# Reshaping a nanobody against a PilT domain protein

The target is a PilT protein domain protein from Pseudomonadota, possibly a single domain of it: MSGKYLVDTHILLWVLNADSRLSDHHRDIFLAGREVIISAVSVAEIAIKKSIGKVTLTGDVVDILRSNGIPILGINELHAARLEHLPLHHRDPFDRLLVAQAQIEGLTLVTADRQFSSYDVALV

The starting nanobody is: QVQLVESGGALVQPGGSLRLSCAASGFTVSNSAVRWYRQAPGKEREWVAYILFTDAFKSYEDSVKGRFTISRDDARNTVYLQMNSLKPEDTAVYYCAKKVVLSGLETSTSWGQGTQVTVSS

Predicted structure:
């Protein structure tokens, strides 16, 4: 799956909110028209955080993603089963599912979280 | 049906300016990322500029930074590329583009027909 990027939830939120914490490198991935993918895991995480007031986002994230030509990667049984074999570097199930999906689908994970470097996954 | 129509390309002298327009239909520019690309003869199409669905996120390829400005007019559903201090190396067909999701993870790029910019003395 060379050339395709799975963007983690924080990076997506920073893009959508024009957050200054978004690095120039990660911004360029979106801007250069690279093949960017968002996981349904991130959609779920955002939905949960909105429901408890931890995130403010105008509009429906699914509609925003689709309007911008950003495909949403569903969770399948291969992704889920992979969790059994992941090292326990993260306890957050959202993060662990993102790693599993990146490994199974051969995606490069886009993240600012250095803890992801502990997994066998391509990072930017 | 997504459609993009570029206009404003012309022959211009070095140091001159042009404003390209990308008129959009089938989607609203205010909630979509739109990109400008260019393709010189015998070269691969290359990215030039990007505007995200907010004006806060604009970015440019290094060779055009400080000379080109991307903007949009939501009322006219149009994206612009203001090109200043033009150089012969800016000679190309300029395209605007929008990504669309086809199915699953498959995407396609909707391209305009292009508009020719020629910079020569």

Numbering is sequential along each chain and follows no antibody scheme. Nothing here is measured: all structures and effects on binding are model predictions.

The site is largely hydrophobic, with exposed backbone available for hydrogen bonds. The nanobody's CDR2 lies against helices carrying target Val15, Leu16, Leu31 and Ile64. CDR1 bonds to target Phe30, Leu31, Ser67 and Asn68, while CDR3 covers target loop residues Ile37 and Gly69 to Leu73.

## CDR2 and the surrounding loops

Round 1 changes Tyr50 to Trp and Phe57 to Lys, and the variant scores far below the start. Originally, Tyr50 rests on target Leu31, and Phe57 on target Val15, Ala18 and Leu22. The variant cannot be placed reliably. A larger ring may crowd the site, or a charge may suit that nonpolar patch poorly.

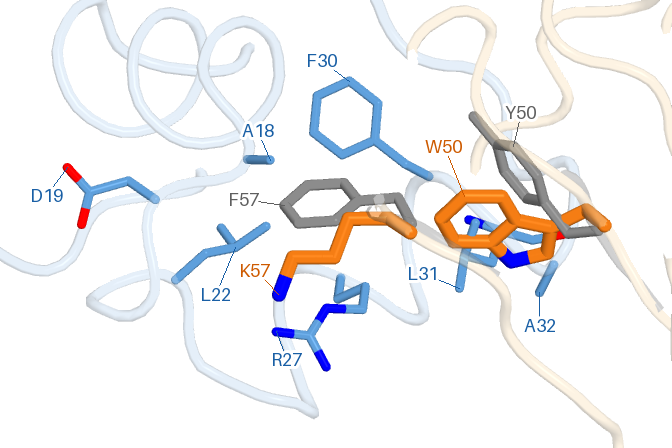
Tyr50 to Trp and Phe57 to Lys are overlaid on the earlier pose, with old side chains gray, new ones orange, and target residues, including Ala18, Leu22 and Leu31, blue. Here and below, any dashes link polar atoms that lie close in one sampled model; the discussion ignores those that don't recur across predictions.

Round 2 combines Asn31 to Gly, Phe57 to Met and Glu106 to Asp. It scores above the start and becomes the best design so far. Gly31 keeps the backbone hydrogen bond to target Asn68, and position 106 has no lasting contact either way. Met57 retains target Val15 and trades Ala18 and Leu22 for Arg27 and Leu31, which binder Leu52 now also meets. Flexible methionine may fit better, though its effect is not isolated.

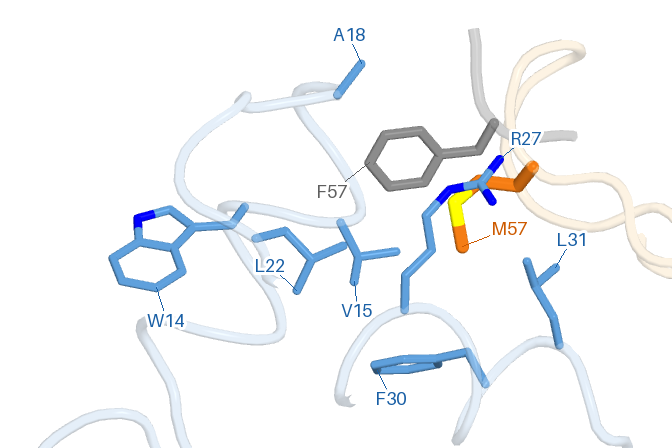
Phe57 to Met is shown beside target Val15, Arg27 and Leu31.

With Phe53 to Ile and Met57 to Phe, round 3 is predicted to bind far worse. Phe53 sits among target Val15, Leu16, Phe30, Ile64, Asn68 and Ile70. Shrinking it while restoring a rigid ring at 57 leaves no dependable binding mode, and either replacement or their combination could be responsible.

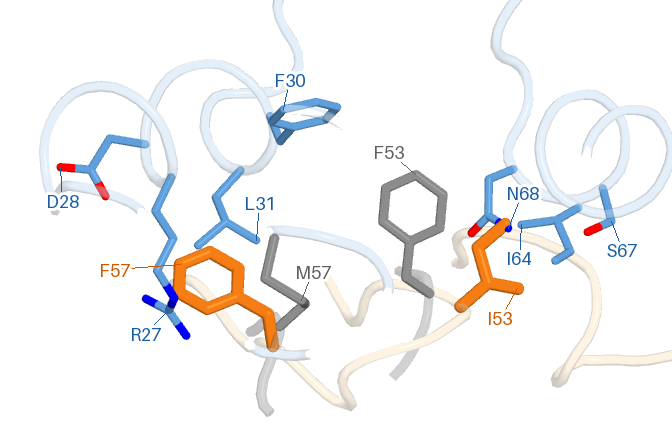
Phe53 to Ile and Met57 to Phe are overlaid on the earlier pose near target Arg27, Leu31 and Ile64.

Round 4, Leu52 to Glu with Leu105 to Tyr, is far inferior by the score. Leu52 normally touches target Phe30 and Leu31, and Leu105 touches target Ile37, Pro71 and Leu73. No convincing complex emerges, perhaps because a carboxylate is costly to bury or tyrosine is too bulky.

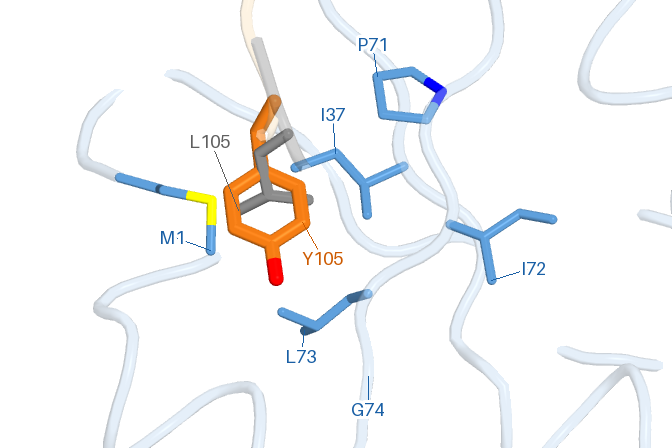
Leu105 to Tyr is shown with target Ile37, Pro71 and Leu73.

Round 5 pairs Leu52 to Glu with Phe53 to Tyr and scores far below the best design so far. Both replacements add polar groups to hydrophobic contacts, and the pose becomes uncertain. Glu52 is the shared suspect in these two rounds, but is not tested alone.

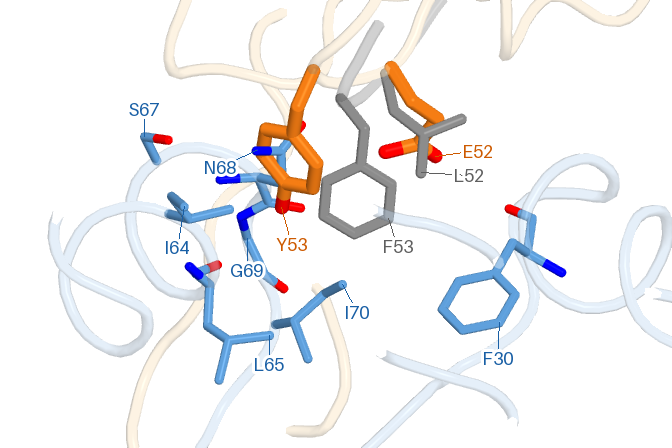
Leu52 to Glu and Phe53 to Tyr are overlaid on the earlier pose by target Phe30, Ile64 and Asn68.

In round 6, Tyr50 to Gly is predicted to bind better and is carried forward. Position 50 nearly loses touch with target Leu31, but binder Arg35 now lies against that leucine and regains its hydrogen bonds to the backbone of target Phe30 and Leu31. Removing the ring probably makes room for the arginine, outweighing binder Phe53's lost contacts with target Phe30 and Ile70.

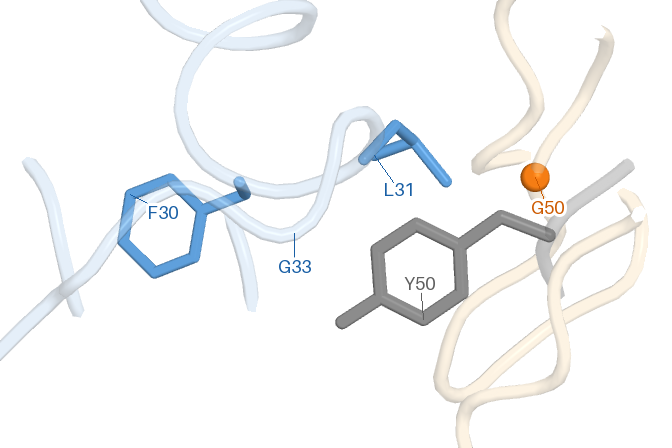
Tyr50 to Gly is shown beside target Phe30, Leu31 and Gly33.

## CDR1 and CDR3 along the target backbone

Round 7 changes Gly31 to Trp and scores about level, so glycine stays. The indole reaches target Ile64, and the residue's backbone bonds to target Ser67 as well as Asn68. Losses nearby, including binder Leu52's contact with target Phe30, may cancel the gain.

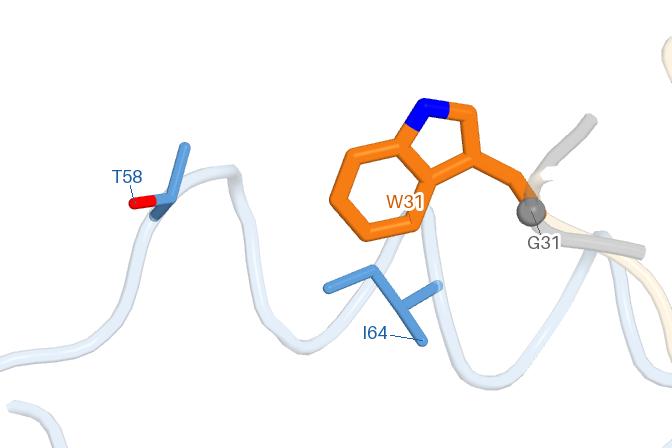
Gly31 to Trp is shown near target Thr58 and Ile64.

Arg35 to Ser and Val101 to Tyr, in round 8, score far below the best design so far. Arg35 bonds to the backbone of target Phe30 and Leu31, and Val101 fits against target Gly69, Ile70 and Pro71. Serine is probably too short and tyrosine may be too large, but there is no trustworthy pose to check.

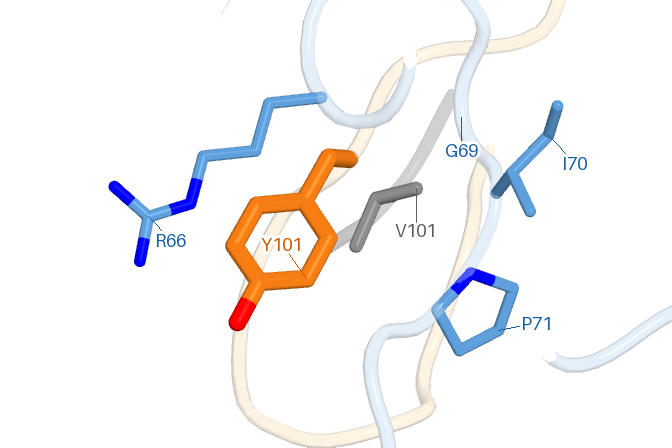
Val101 to Tyr is shown with target Gly69, Ile70 and Pro71.

## The margins of CDR2

Round 9 makes Ile51 to Asn and Ser59 to Lys, and predicted binding is far worse. Lys59 turns a hydrogen bond with target Asp28 into a salt bridge, yet binder Arg35 and Trp47 lose their packing against target Leu31. Position 51 only grazes the target before and after, so any harm from it is probably indirect.

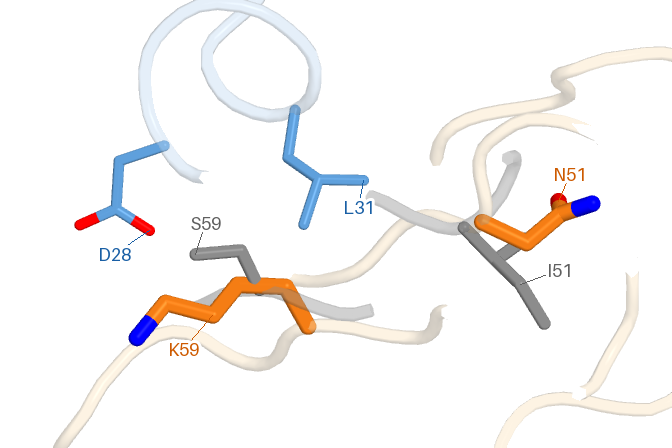
Ile51 to Asn and Ser59 to Lys are shown with target Asp28 and Leu31.

Thr54 to Asp, in round 10, leaves the score essentially unchanged and is not kept. Aspartate sits closer to target Ala18, and CDR3 gains backbone bonds to target Arg66 and Gly69. In an apparently even trade, binder Gly31 loses its bond to target Asn68, and binder Lys99 its bond to target Gly33.

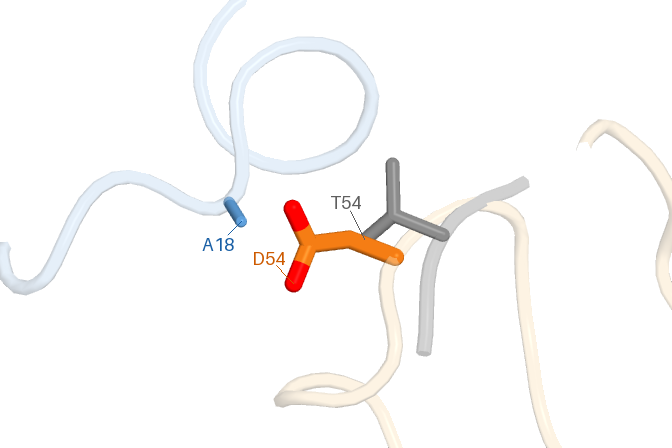
Thr54 to Asp is shown beside target Ala18.

Round 11 tries Ile51 to Phe, which is far inferior by the score. Both residues merely brush target Leu31, and only binder Ala33's packing against target Asn68 disappears. The contacts do not explain so large a drop; isoleucine may support the nanobody's own fold.

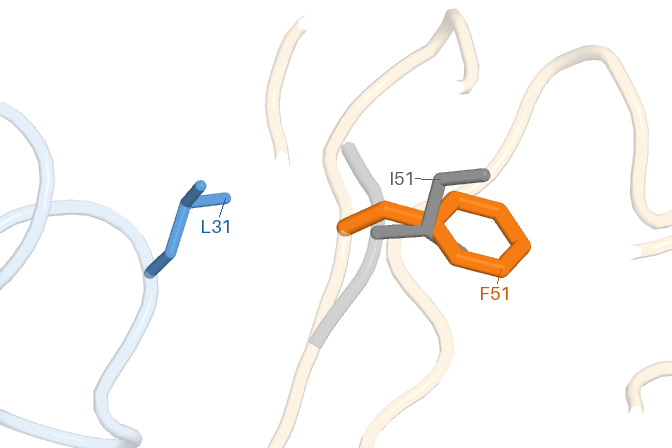
Ile51 to Phe is shown near target Leu31.

## Around target Asn68 and Gly69

Round 12 brings Ala33 to Pro, Leu52 to Ile and Phe53 to Ile, and scores below the best design so far. Proline, which has no amide hydrogen, loses the backbone bond to target Asn68, as does binder Gly31. Ile52 gives up target Phe30, and Ile53 keeps only target Leu16, so both bonding and packing may contribute.

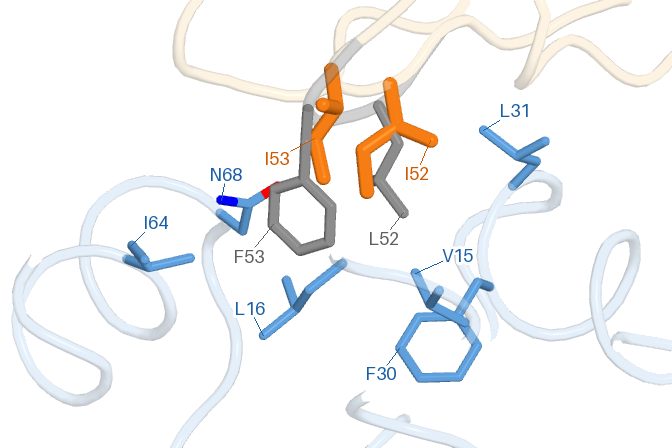
Leu52 to Ile and Phe53 to Ile are shown with target Leu16, Phe30 and Leu31.

In round 13, Lys99 to Gly is predicted to bind far worse. The lysine bonds to the backbone of target Gly33 and Arg34 and lies against target Gly69. Without it the model cannot settle on a complex, suggesting that this bridge anchors CDR3, although glycine may also loosen the loop.

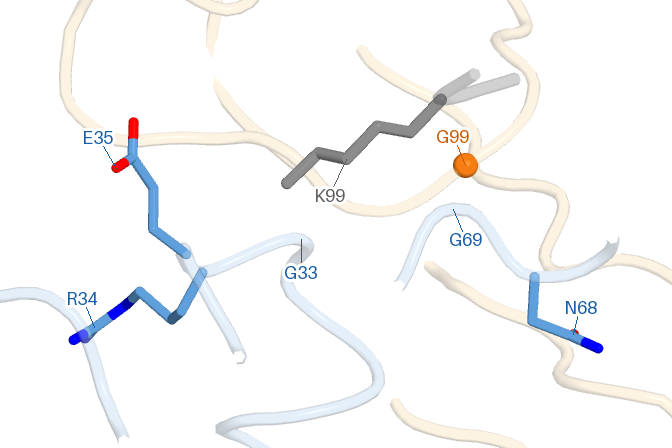
Lys99 to Gly is overlaid on the earlier pose near target Gly33, Arg34 and Gly69.

Round 14 combines Gly31 to Asn, Ala33 to Gly and Phe53 to Leu; it scores about the same and is set aside. Binder positions 31 and 33 keep their bonds to target Asn68, while 31 and 32 gain bonds to target Ser67. Possibly offsetting this, Leu53 falls short of target Ile64 and Met57 leaves target Ala18.

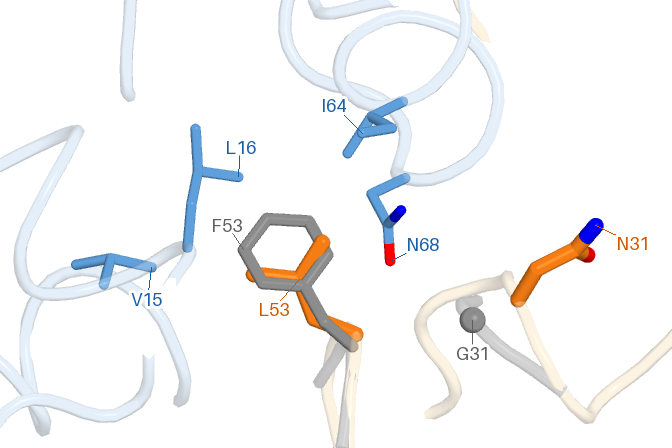
Gly31 to Asn and Phe53 to Leu are shown with target Val15, Leu16, Ile64 and Asn68.

Round 15, Ala33 to Gly with Phe53 to Ile, is superior by the score, and both replacements are kept. Ile53 loses target Val15 but holds Leu16, Ile64 and Asn68, adding a backbone bond to that asparagine. Binder Gly33 keeps its own bond there, and binder Leu52 now touches it too. Isoleucine also appears in rounds 3 and 12, so its value seems to depend on its neighbours; glycine may permit a closer approach.

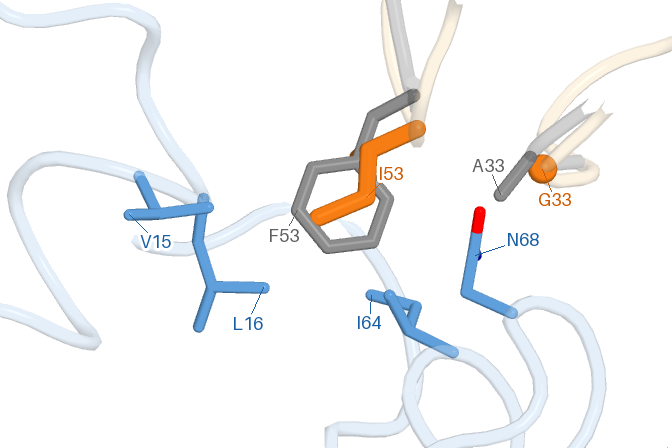
Ala33 to Gly and Phe53 to Ile are shown with target Leu16, Ile64 and Asn68.

Round 16 introduces Arg35 to Val, Leu52 to Val and Ile53 to Lys, scoring far below the best design so far. The variant finds no reliable placement. It removes the arginine that bonds to target backbone, shortens a hydrophobic contact and brings charge toward target Leu16 and Ile64, any of which could hurt.

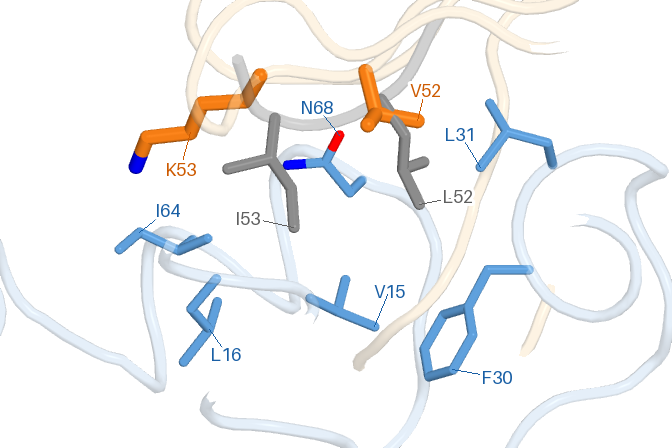
Leu52 to Val and Ile53 to Lys are overlaid on the earlier pose by target Leu16, Phe30 and Ile64.

With Gly31 to His, Ser32 to Pro and Leu52 to Gly, round 17 is predicted to bind far worse. Its pose is too uncertain to read. Glycine removes the side chain touching target Phe30, Leu31 and Asn68, while histidine and proline may distort CDR1 where it bonds to target Asn68.

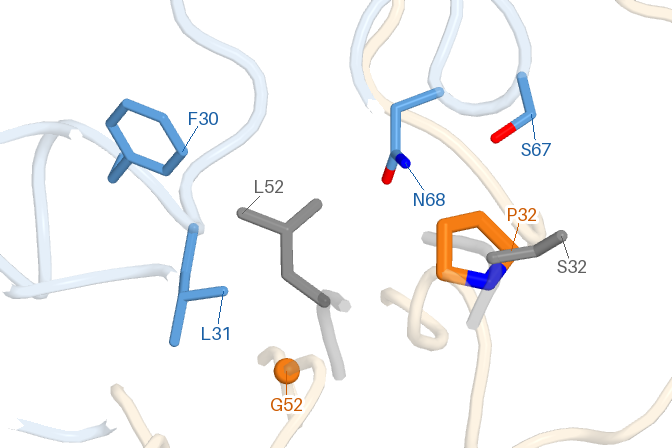
Ser32 to Pro and Leu52 to Gly are shown with target Phe30, Leu31, Ser67 and Asn68.

## The whole interface

The best design overall comes from round 15 and scores far above the start: QVQLVESGGALVQPGGSLRLSCAASGFTVSGSGVRWYRQAPGKEREWVAGILITDAMKSYEDSVKGRFTISRDDARNTVYLQMNSLKPEDTAVYYCAKKVVLSGLDTSTSWGQGTQVTVSS

It carries Asn31 to Gly, Ala33 to Gly, Tyr50 to Gly, Phe53 to Ile, Phe57 to Met and Glu106 to Asp.

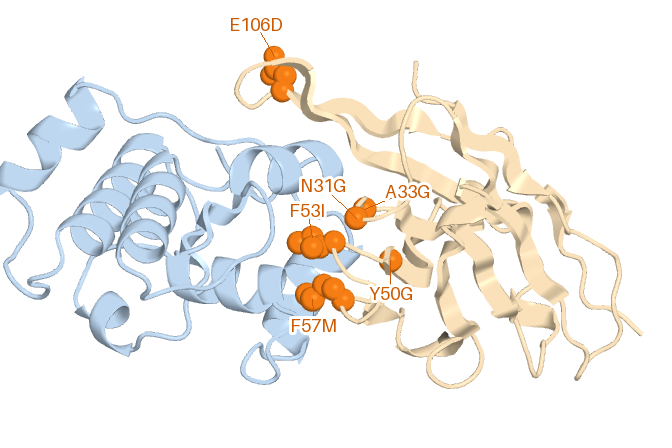
The final complex shows the target in pale blue and the nanobody in pale orange, with side chains that differ from the start as orange spheres.

The predictions favor a binder with a hydrophobic CDR2, fitting Leu52, Ile53 and Met57 against the target's helices, while Val101 and Leu105 cover the loop around target Pro71. They favor long hydrogen-bond donors, Arg35 and Lys99, reaching the target's backbone, though only the lysine is tested alone. Small residues suit binder position 50, apparently clearing space for Arg35, and position 33, whose backbone joins those of 31 and 53 in holding target Asn68.

They disfavor removing Lys99 or replacing Ile51, as well as the combinations that put charge at 52 or 53 or proline in CDR1. Extra contacts from positions 31 and 54 bring no predicted benefit when others are lost in exchange.